Side-chain choices in a minibinder for a bacterial DUF985 protein

An arginine on one of the target's helices stands out at this site, meeting both charged and hydrophobic groups of the binder. The target is a bacterial DUF985 domain-containing protein, and its partner is an 86-residue minibinder. All structures and binding outcomes here are computed predictions, not measurements.

Target sequence: MNTWPAKAWIEALDLQPHPEGGYFREVYRSAGSIPRAVLPSGFQGGDRAYCTSIYFLLPSTACSRLHRIASDELWHFYTGSSLTLHVILPTGEYQPLRLGINLDQGEQLQQVVPAGAWFGATVDTPDSFSLVGCTVAPGFDFRDFELGDRQQLQQQFPQHQRLIERLTL

Starting binder: MTEEELREEEIRELERELEAIGRENEEAAALYRAIVAAAGGGASAGFRVVRSTNEALRRLPDGSPEFRSVQRFFFVALRLLMVRFQ

The predicted pose of the binder on its target:
């Protein structure tokens, strides 16, 4: 049964290091694309696939650092420790979204990060990892990716200084 | 090898990869020169180069050789900065 350690999952799924921490692999990209002319404002530079999806494994010794994209991003729990998505909405409201199987403890199997929100992630249990799926529609493109700058985010959201320090370079 | 030696080896591998991408076309070459020039400027200087990469991707035609080179450069450059400044 698949109670493997992180290393076994990384090898079995052929995951590669993620630039922000953890490991990933793109497993789906739509062949069809949405022309730039009909994309919502905020998308720049060209067309987008209908959707993209990855496996993502995050060890408890790493975090996903605060970033934002122009699309909604759905997170699906697969296995391991529960994980907390740390979401700062454009309004400045902080929303911790817990991803995991213990529904009676406020975890959900699936969470949505809305387009334009700043978000990062941490694994809730030490000496562990979380394996999830992340689906982006319109599909992921680095033209939409913005890694959070600590000073700029702390100026914009002074009420979240500690969270921002924790989840930025 | 020690953890520090492994980290330094990863940095050198990433730098070699950026140099190779920089030889593919002028768009990538300009970005490579910028990341080399930023090497002594700390994390802030490096992230400004990463932002320039996003700006180039927004200008370049989808699927062009230049677009593909610059996209790969962005991925590798971001990884280099994370390894160097973590």
């Amino acid at each position: 049964m698949n109670t493997w350690p992180a290393k076994a999952w990384i090898e079995a799924l052929d995951l590669q290091p993620h630039p922000e921490g953890g490991y990933f692999r793109e497993v789906y990209r739509s062949a069809g694309s949405i022309p730039r002319a009909v994309l919502p404002s905020g998308f720049q530079g060209g067309d987008r696939a209908y959707c993209t999806s990855i496996y993502f494994l995050l060890p408890s010794t790493a975090c996903s650092r605060l970033h934002r994209i122009a699309s909604d991003e759905l997170w699906h729990f697969y296995t391991g420790s529960s994980l907390t998505l740390h979401v700062i909405l454009p309004t400045g409201e902080y929303q911790p979204l817990r991803l995991g199987i213990n529904l009676d403890q406020g975890e959900q199997l699936q969470q949505v990060v809305p387009a334009g929100a700043w978000f990062g992630a941490t694994v809730d249990t030490p000496d562990s990892f979380s394996l999830v799926g992340c689906t982006v529609a319109p599909g992921f493109d680095f033209r939409d990716f913005e890694l959070g700058d600590r000073q700029q985010l702390q100026q914009q959201f002074p009420q979240h200084q500690r969270l921002i320090e924790r989840l930025t370079l | 090898m020690t953890e520090e030696e492994l980290r330094e080896e990863e940095i050198r591998e990433l730098e070699r990869e950026l140099e190779a991408i920089g030889r593919e076309n002028e768009e990538a070459a300009a970005l490579y020169r910028a990341i080399v020039a930023a090497a002594g400027g700390g994390a802030s200087a490096g992230f400004r180069v990463v932002r320039s990469t996003n700006e180039a991707l927004r200008r370049l035609p989808d699927g062009s050789p230049e677009f593909r080179s610059v996209q790969r450069f962005f991925f590798v450059a971001l990884r280099l900065l994370m390894v160097r400044f973590q």

Each design is compared with the parent, the best binder so far, and its edits carry forward only where stated. Edited residues always belong to the binder.

Problem 1. Arg79, on helix 4, grazes target Pro17, His18 and Pro19. What follows from Arg79 to Leu?

Solution. The edit is predicted to weaken binding. The binder cannot be placed reliably, and the arginine's faint contacts do not explain why.

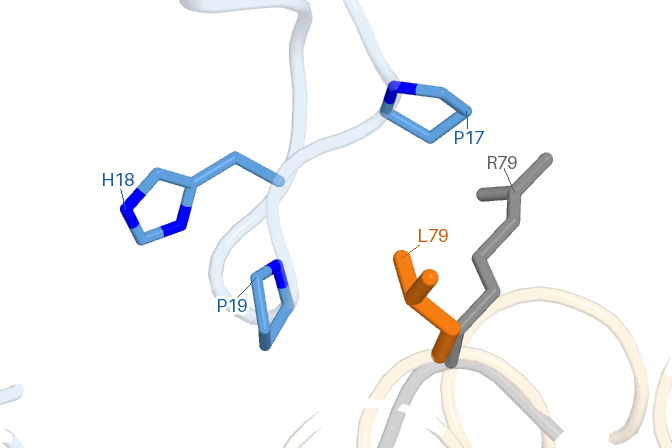
Arg79 to Leu, with the old side chain gray, the new one orange, and target Pro17, His18 and Pro19 blue. Each close-up shows one of several predicted models, with close polar atoms joined by dashes; a bond that most other predictions lack is treated as absent in the text.

Problem 2. Asn54, on helix 3, hydrogen-bonds to the target backbone at Phe142 and Phe145. How does Asn54 to Arg fare?

Solution. A large predicted gain makes this design the parent. Arg54 keeps the Phe145 bond, rests against target Arg143 and Glu146, and forms a salt bridge with Glu146. Pairing with that acid while holding the backbone probably explains the gain.

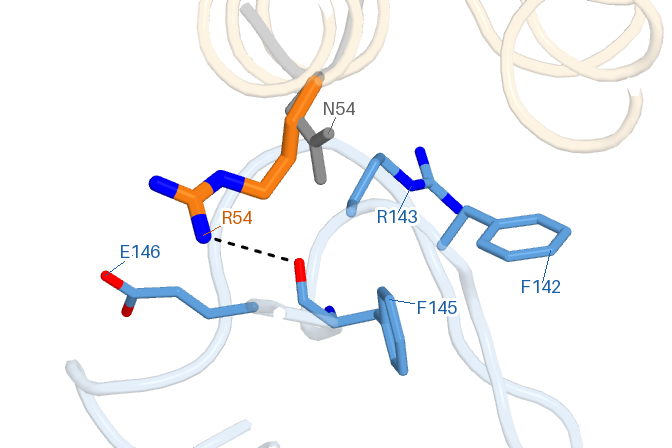
Asn54 to Arg beside target Phe142, Arg143, Phe145 and Glu146.

Problem 3. Arg54 now engages target Arg143, Phe145 and Glu146. What does Arg54 to Leu do?

Solution. This design is expected to be a much weaker binder, and no dependable complex emerges. Leucine's side chain can make neither the hydrogen bond nor the salt bridge, which is the likely cause.

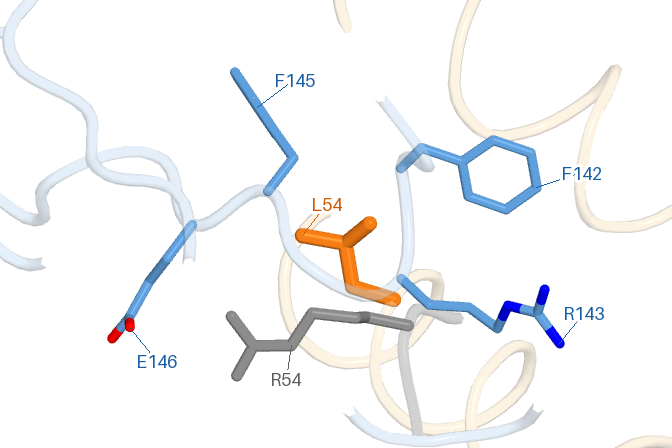
Arg54 to Leu near target Arg143, Phe145 and Glu146.

Problem 4. Arg54 pairs with target Glu146, and Arg79 lies against target Pro17. What comes of Arg54 to Val with Arg79 to Phe?

Solution. The pair is computed to be highly unfavorable, leaving the binder's position uncertain. Losing the polar contacts at 54 plausibly contributes, though the two effects cannot be separated.

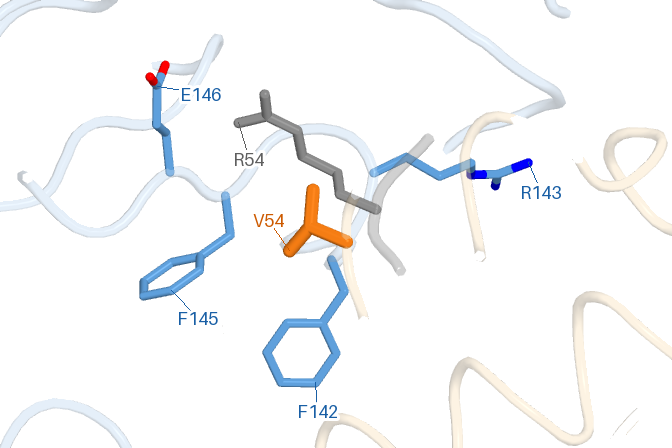
Arg54 to Val, overlaid on the parent's pose, with target Arg143, Phe145 and Glu146.

Problem 5. Arg58, on helix 3, touches target Gln44 and Arg143 and hydrogen-bonds to the latter's backbone. Phe75, on helix 4, sits against target Pro19, Phe24 and Phe142. How do Arg58 to Lys and Phe75 to Asp fare together?

Solution. They are expected to reduce affinity sharply, and the model settles on no clear arrangement. Aspartate would bring a charge into a hydrophobic patch, and lysine may miss the backbone bond. Either could be responsible.

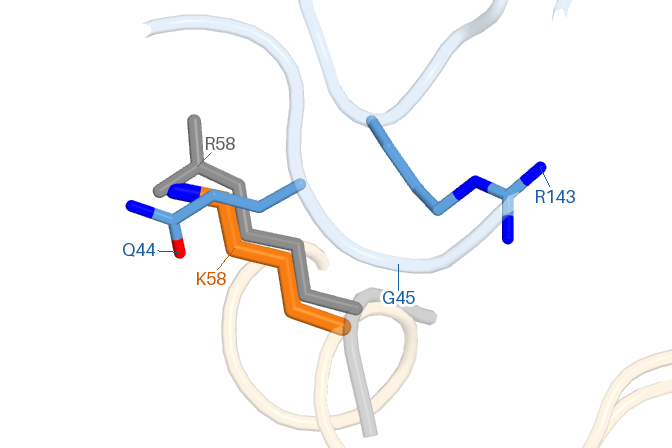
Arg58 to Lys with target Gln44, Gly45 and Arg143.

Problem 6. Arg54 links the target's Phe145 backbone and Glu146 side chain. What is the effect of Arg54 to Lys?

Solution. The predicted loss is large. Lysine retains the backbone bond and touches target Arg143, but the salt bridge disappears, as do some contacts of binder Leu57, Arg58 and Asp62. Positive charge alone seems insufficient: arginine's longer, forked side chain can probably serve both partners where lysine's single amine cannot.

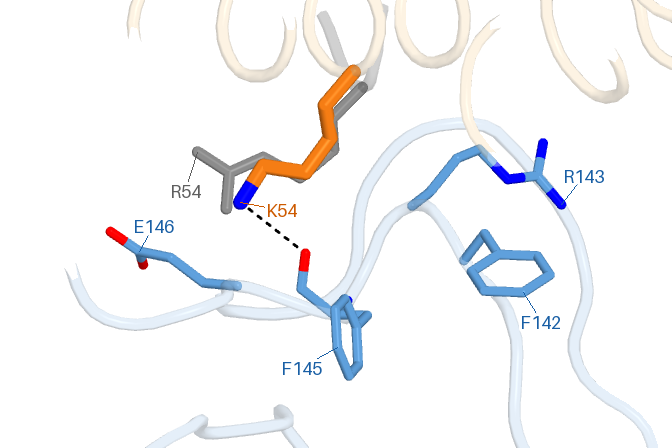
Arg54 to Lys beside target Arg143, Phe145 and Glu146.

Problem 7. Phe67, on helix 4, leans on target Arg143. What happens with Phe67 to Gln?

Solution. Predicted binding is essentially unchanged, and the parent stays. Glutamine only brushes Arg143. The ring may be dispensable because binder Arg54, Leu57, Arg58 and Asp62 also engage that arginine.

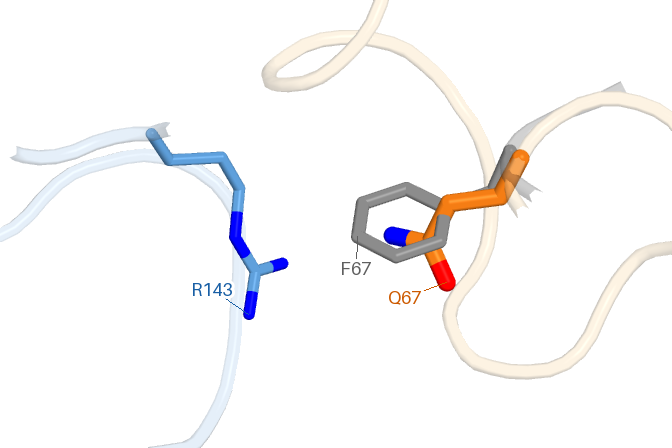
Phe67 to Gln next to target Arg143.

Problem 8. Phe47, on helix 3, covers target Leu147, Gly148, Asp149 and Leu169, while Arg79 meets target Pro17. What results from Phe47 to Arg plus Arg79 to Ile?

Solution. The combination is predicted to weaken binding greatly, with no trustworthy placement. Arginine may suit the target's leucines poorly despite the nearby aspartate. However, replacing Arg79 alone is unfavorable in design 1, so the blame cannot be assigned.

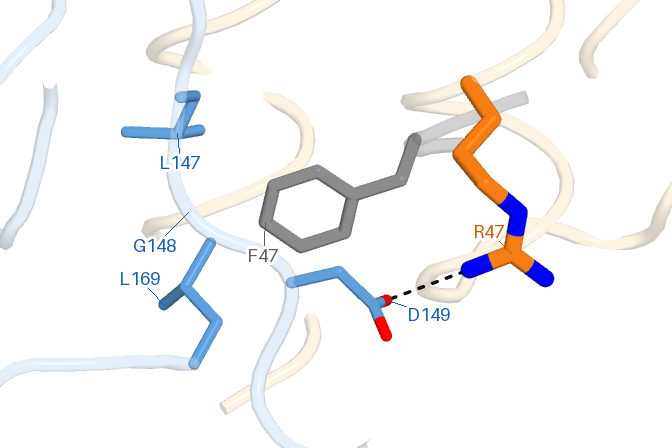
Phe47 to Arg with target Leu147, Gly148, Asp149 and Leu169.

Problem 9. Leu57, on helix 3, contacts target Phe142 and Arg143, and Gln71, on helix 4, skims Phe142. What do Leu57 to Ser and Gln71 to Val do?

Solution. A far weaker binder is expected, and its contacts cannot be read with confidence. Serine offers less hydrophobic surface, and both new residues are poorer helix formers, so either edit might contribute.

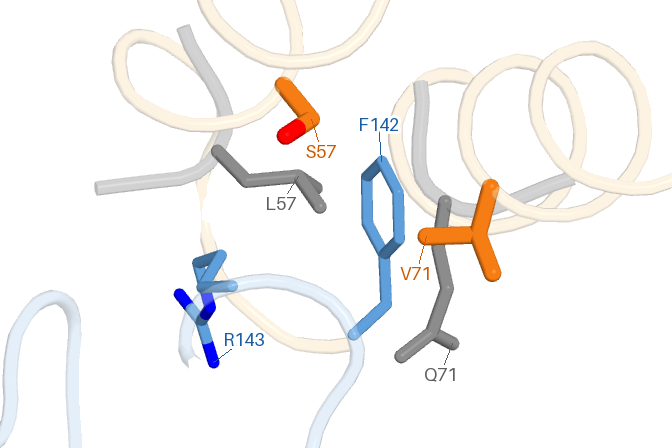
Leu57 to Ser and Gln71 to Val near target Phe142 and Arg143.

Problem 10. Phe47 spans target Leu147 through Asp149 and Leu169, and Gln71 just reaches target Phe142. How does Phe47 to Leu with Gln71 to Asn compare?

Solution. The pair is expected to enhance affinity, and both edits pass into the new parent. Leu47 fits against Leu147 and Asp149, Asn71 still grazes Phe142, and binder Ser44 gains a hydrogen bond to Asp149, although some packing elsewhere is lost. Smaller side chains may let the helices settle better, but neither edit can be credited alone.

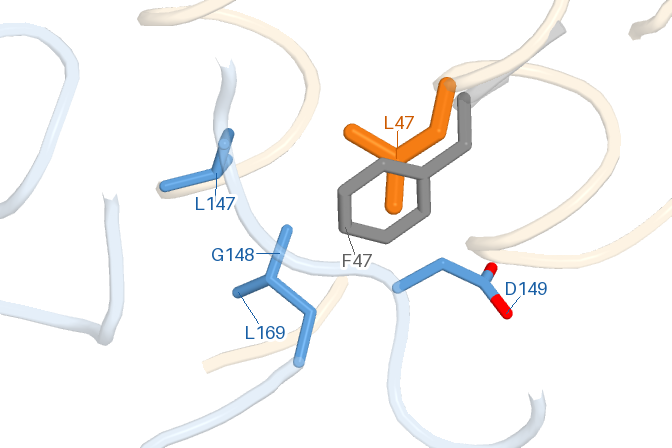
Phe47 to Leu with target Leu147, Gly148, Asp149 and Leu169.

Problem 11. Ala43, on helix 3, lightly touches target Leu169. What does Ala43 to Leu bring?

Solution. Computed binding stays about level, so the parent is kept. Leucine presses against Leu169, but the bond from binder Ser44 to target Asp149 is among several contacts lost. The changes appear to cancel.

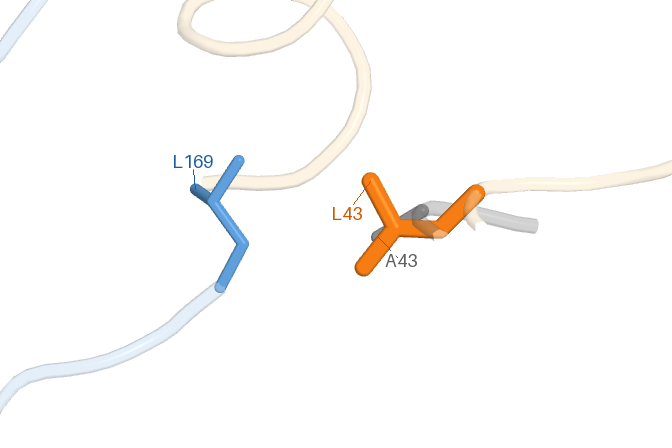
Ala43 to Leu beside target Leu169.

Problem 12. In this parent, Arg54 still touches target Arg143, bonds to the Phe145 backbone and pairs with Glu146. What about Arg54 to His?

Solution. Histidine is computed to be strongly unfavorable. It hydrogen-bonds to the target backbone at Phe142, Arg143 and Phe145, yet lacks the salt bridge, and binder Ser44 and Leu47 lose contacts. Extra backbone bonds apparently cannot make up for these losses.

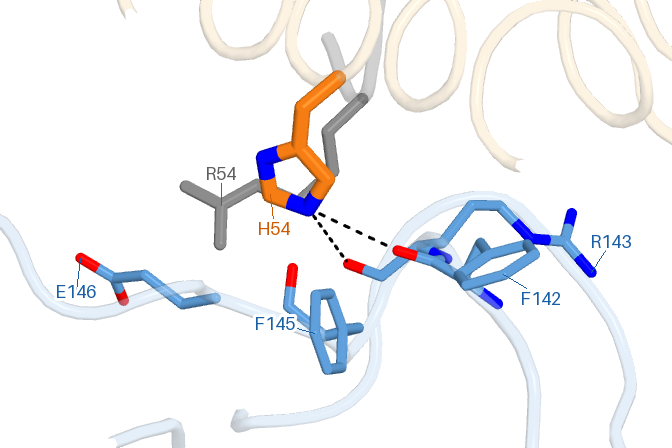
Arg54 to His among target Phe142, Arg143, Phe145 and Glu146.

Problem 13. Starting from those same contacts with target Arg143, Phe145 and Glu146, how does Arg54 to Ala fare?

Solution. There is a predicted loss. Alanine merely skims target Phe142, and the missing polar bonds are the probable cost. The contacts do not explain why the penalty is milder than with histidine.

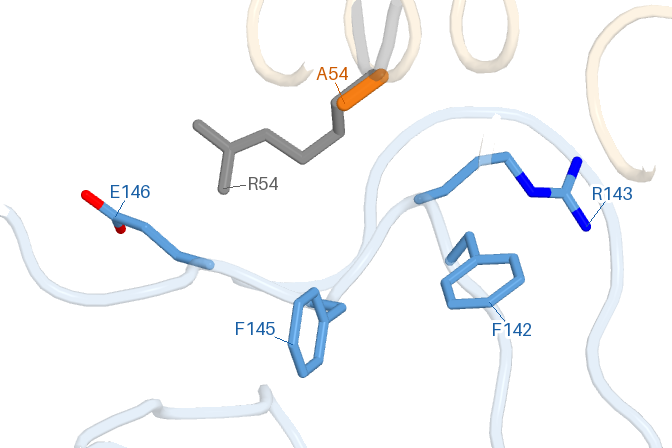
Arg54 to Ala with target Phe142, Arg143, Phe145 and Glu146.

Problem 14. Asn71 makes only glancing contact with target Phe142. What follows from Asn71 to Leu?

Solution. The edit is expected to reduce affinity greatly. Leucine does pack against Phe142, but binder Leu57 loses that ring, and binder Arg51 and Asp62 let go of target Gln152 and Gly46, respectively. Added hydrophobic bulk here may shift the wider interface.

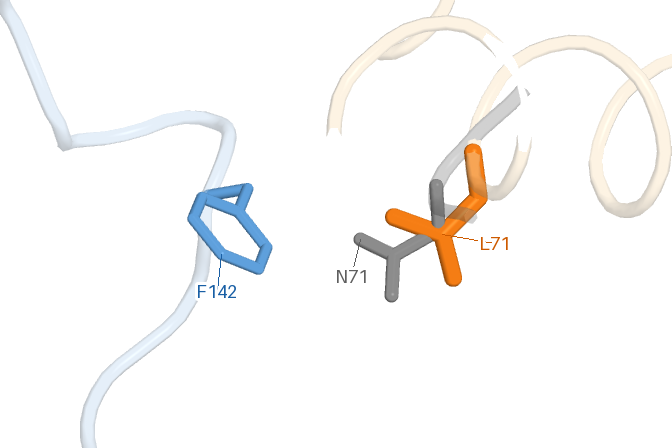
Asn71 to Leu next to target Phe142.

Problem 15. Phe67 rests on target Arg143, and Gln86, at the binder's tail, brushes target Arg65. What comes of Phe67 to Leu with Gln86 to Trp?

Solution. The edits are predicted to weaken binding. Trp86 lies against target Arg65, Thr168 and Leu169, while Leu67 makes no lasting contact, and binder Ser44 and Arg51 lose their hydrogen bonds to the target. The new packing may disturb the existing fit, though neither edit is tested alone.

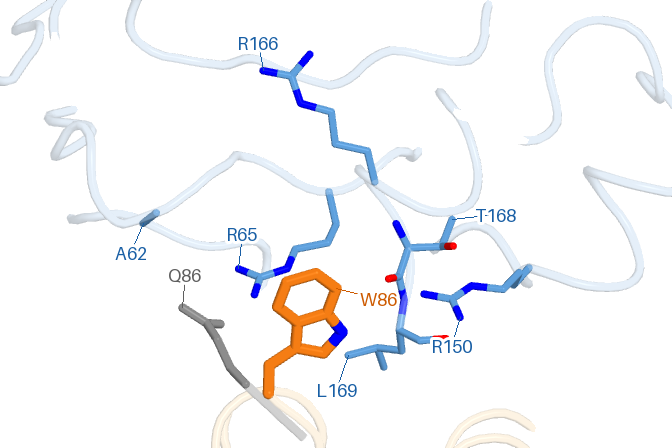
Gln86 to Trp near target Arg65, Thr168 and Leu169.

Design 10 is the best overall. It carries Asn54 to Arg, Phe47 to Leu and Gln71 to Asn, and is predicted to bind far more strongly than the start.

Final binder: MTEEELREEEIRELERELEAIGRENEEAAALYRAIVAAAGGGASAGLRVVRSTREALRRLPDGSPEFRSVNRFFFVALRLLMVRFQ

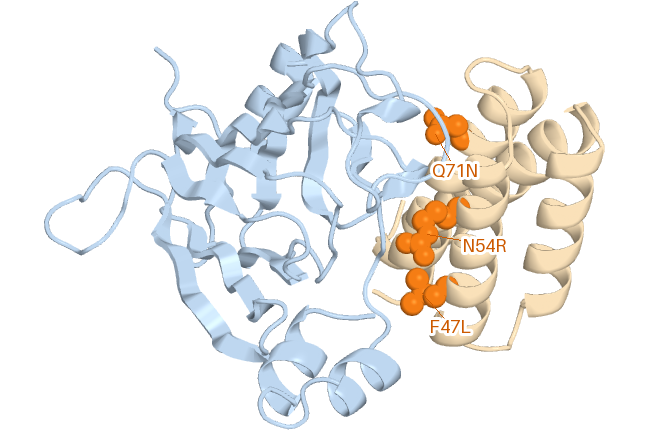
The final complex, with the target pale blue, the binder pale orange, and side chains that differ from the start as orange spheres.

Above all, the predictions favor arginine at binder position 54, where it reaches both the target's Phe145 backbone and Glu146. They also favor Leu47 and Asn71 as a pair, with binder Ser44 bonded to target Asp149. In the modelled interface, binder Phe74, Phe75 and Leu78 cover a hydrophobic surface formed by target Pro19, Phe24, Phe142, Phe145 and Leu147, while binder Leu57, Arg58 and Asp62 surround target Arg143. These residues seem worth keeping, though none is edited alone.

On the binder, glutamine at 67 and leucine at 43 are tolerated without predicted benefit. The predictions argue against replacing Arg54, even with lysine, against leucine at 71 or 79, and against adding local packing at the expense of contacts elsewhere.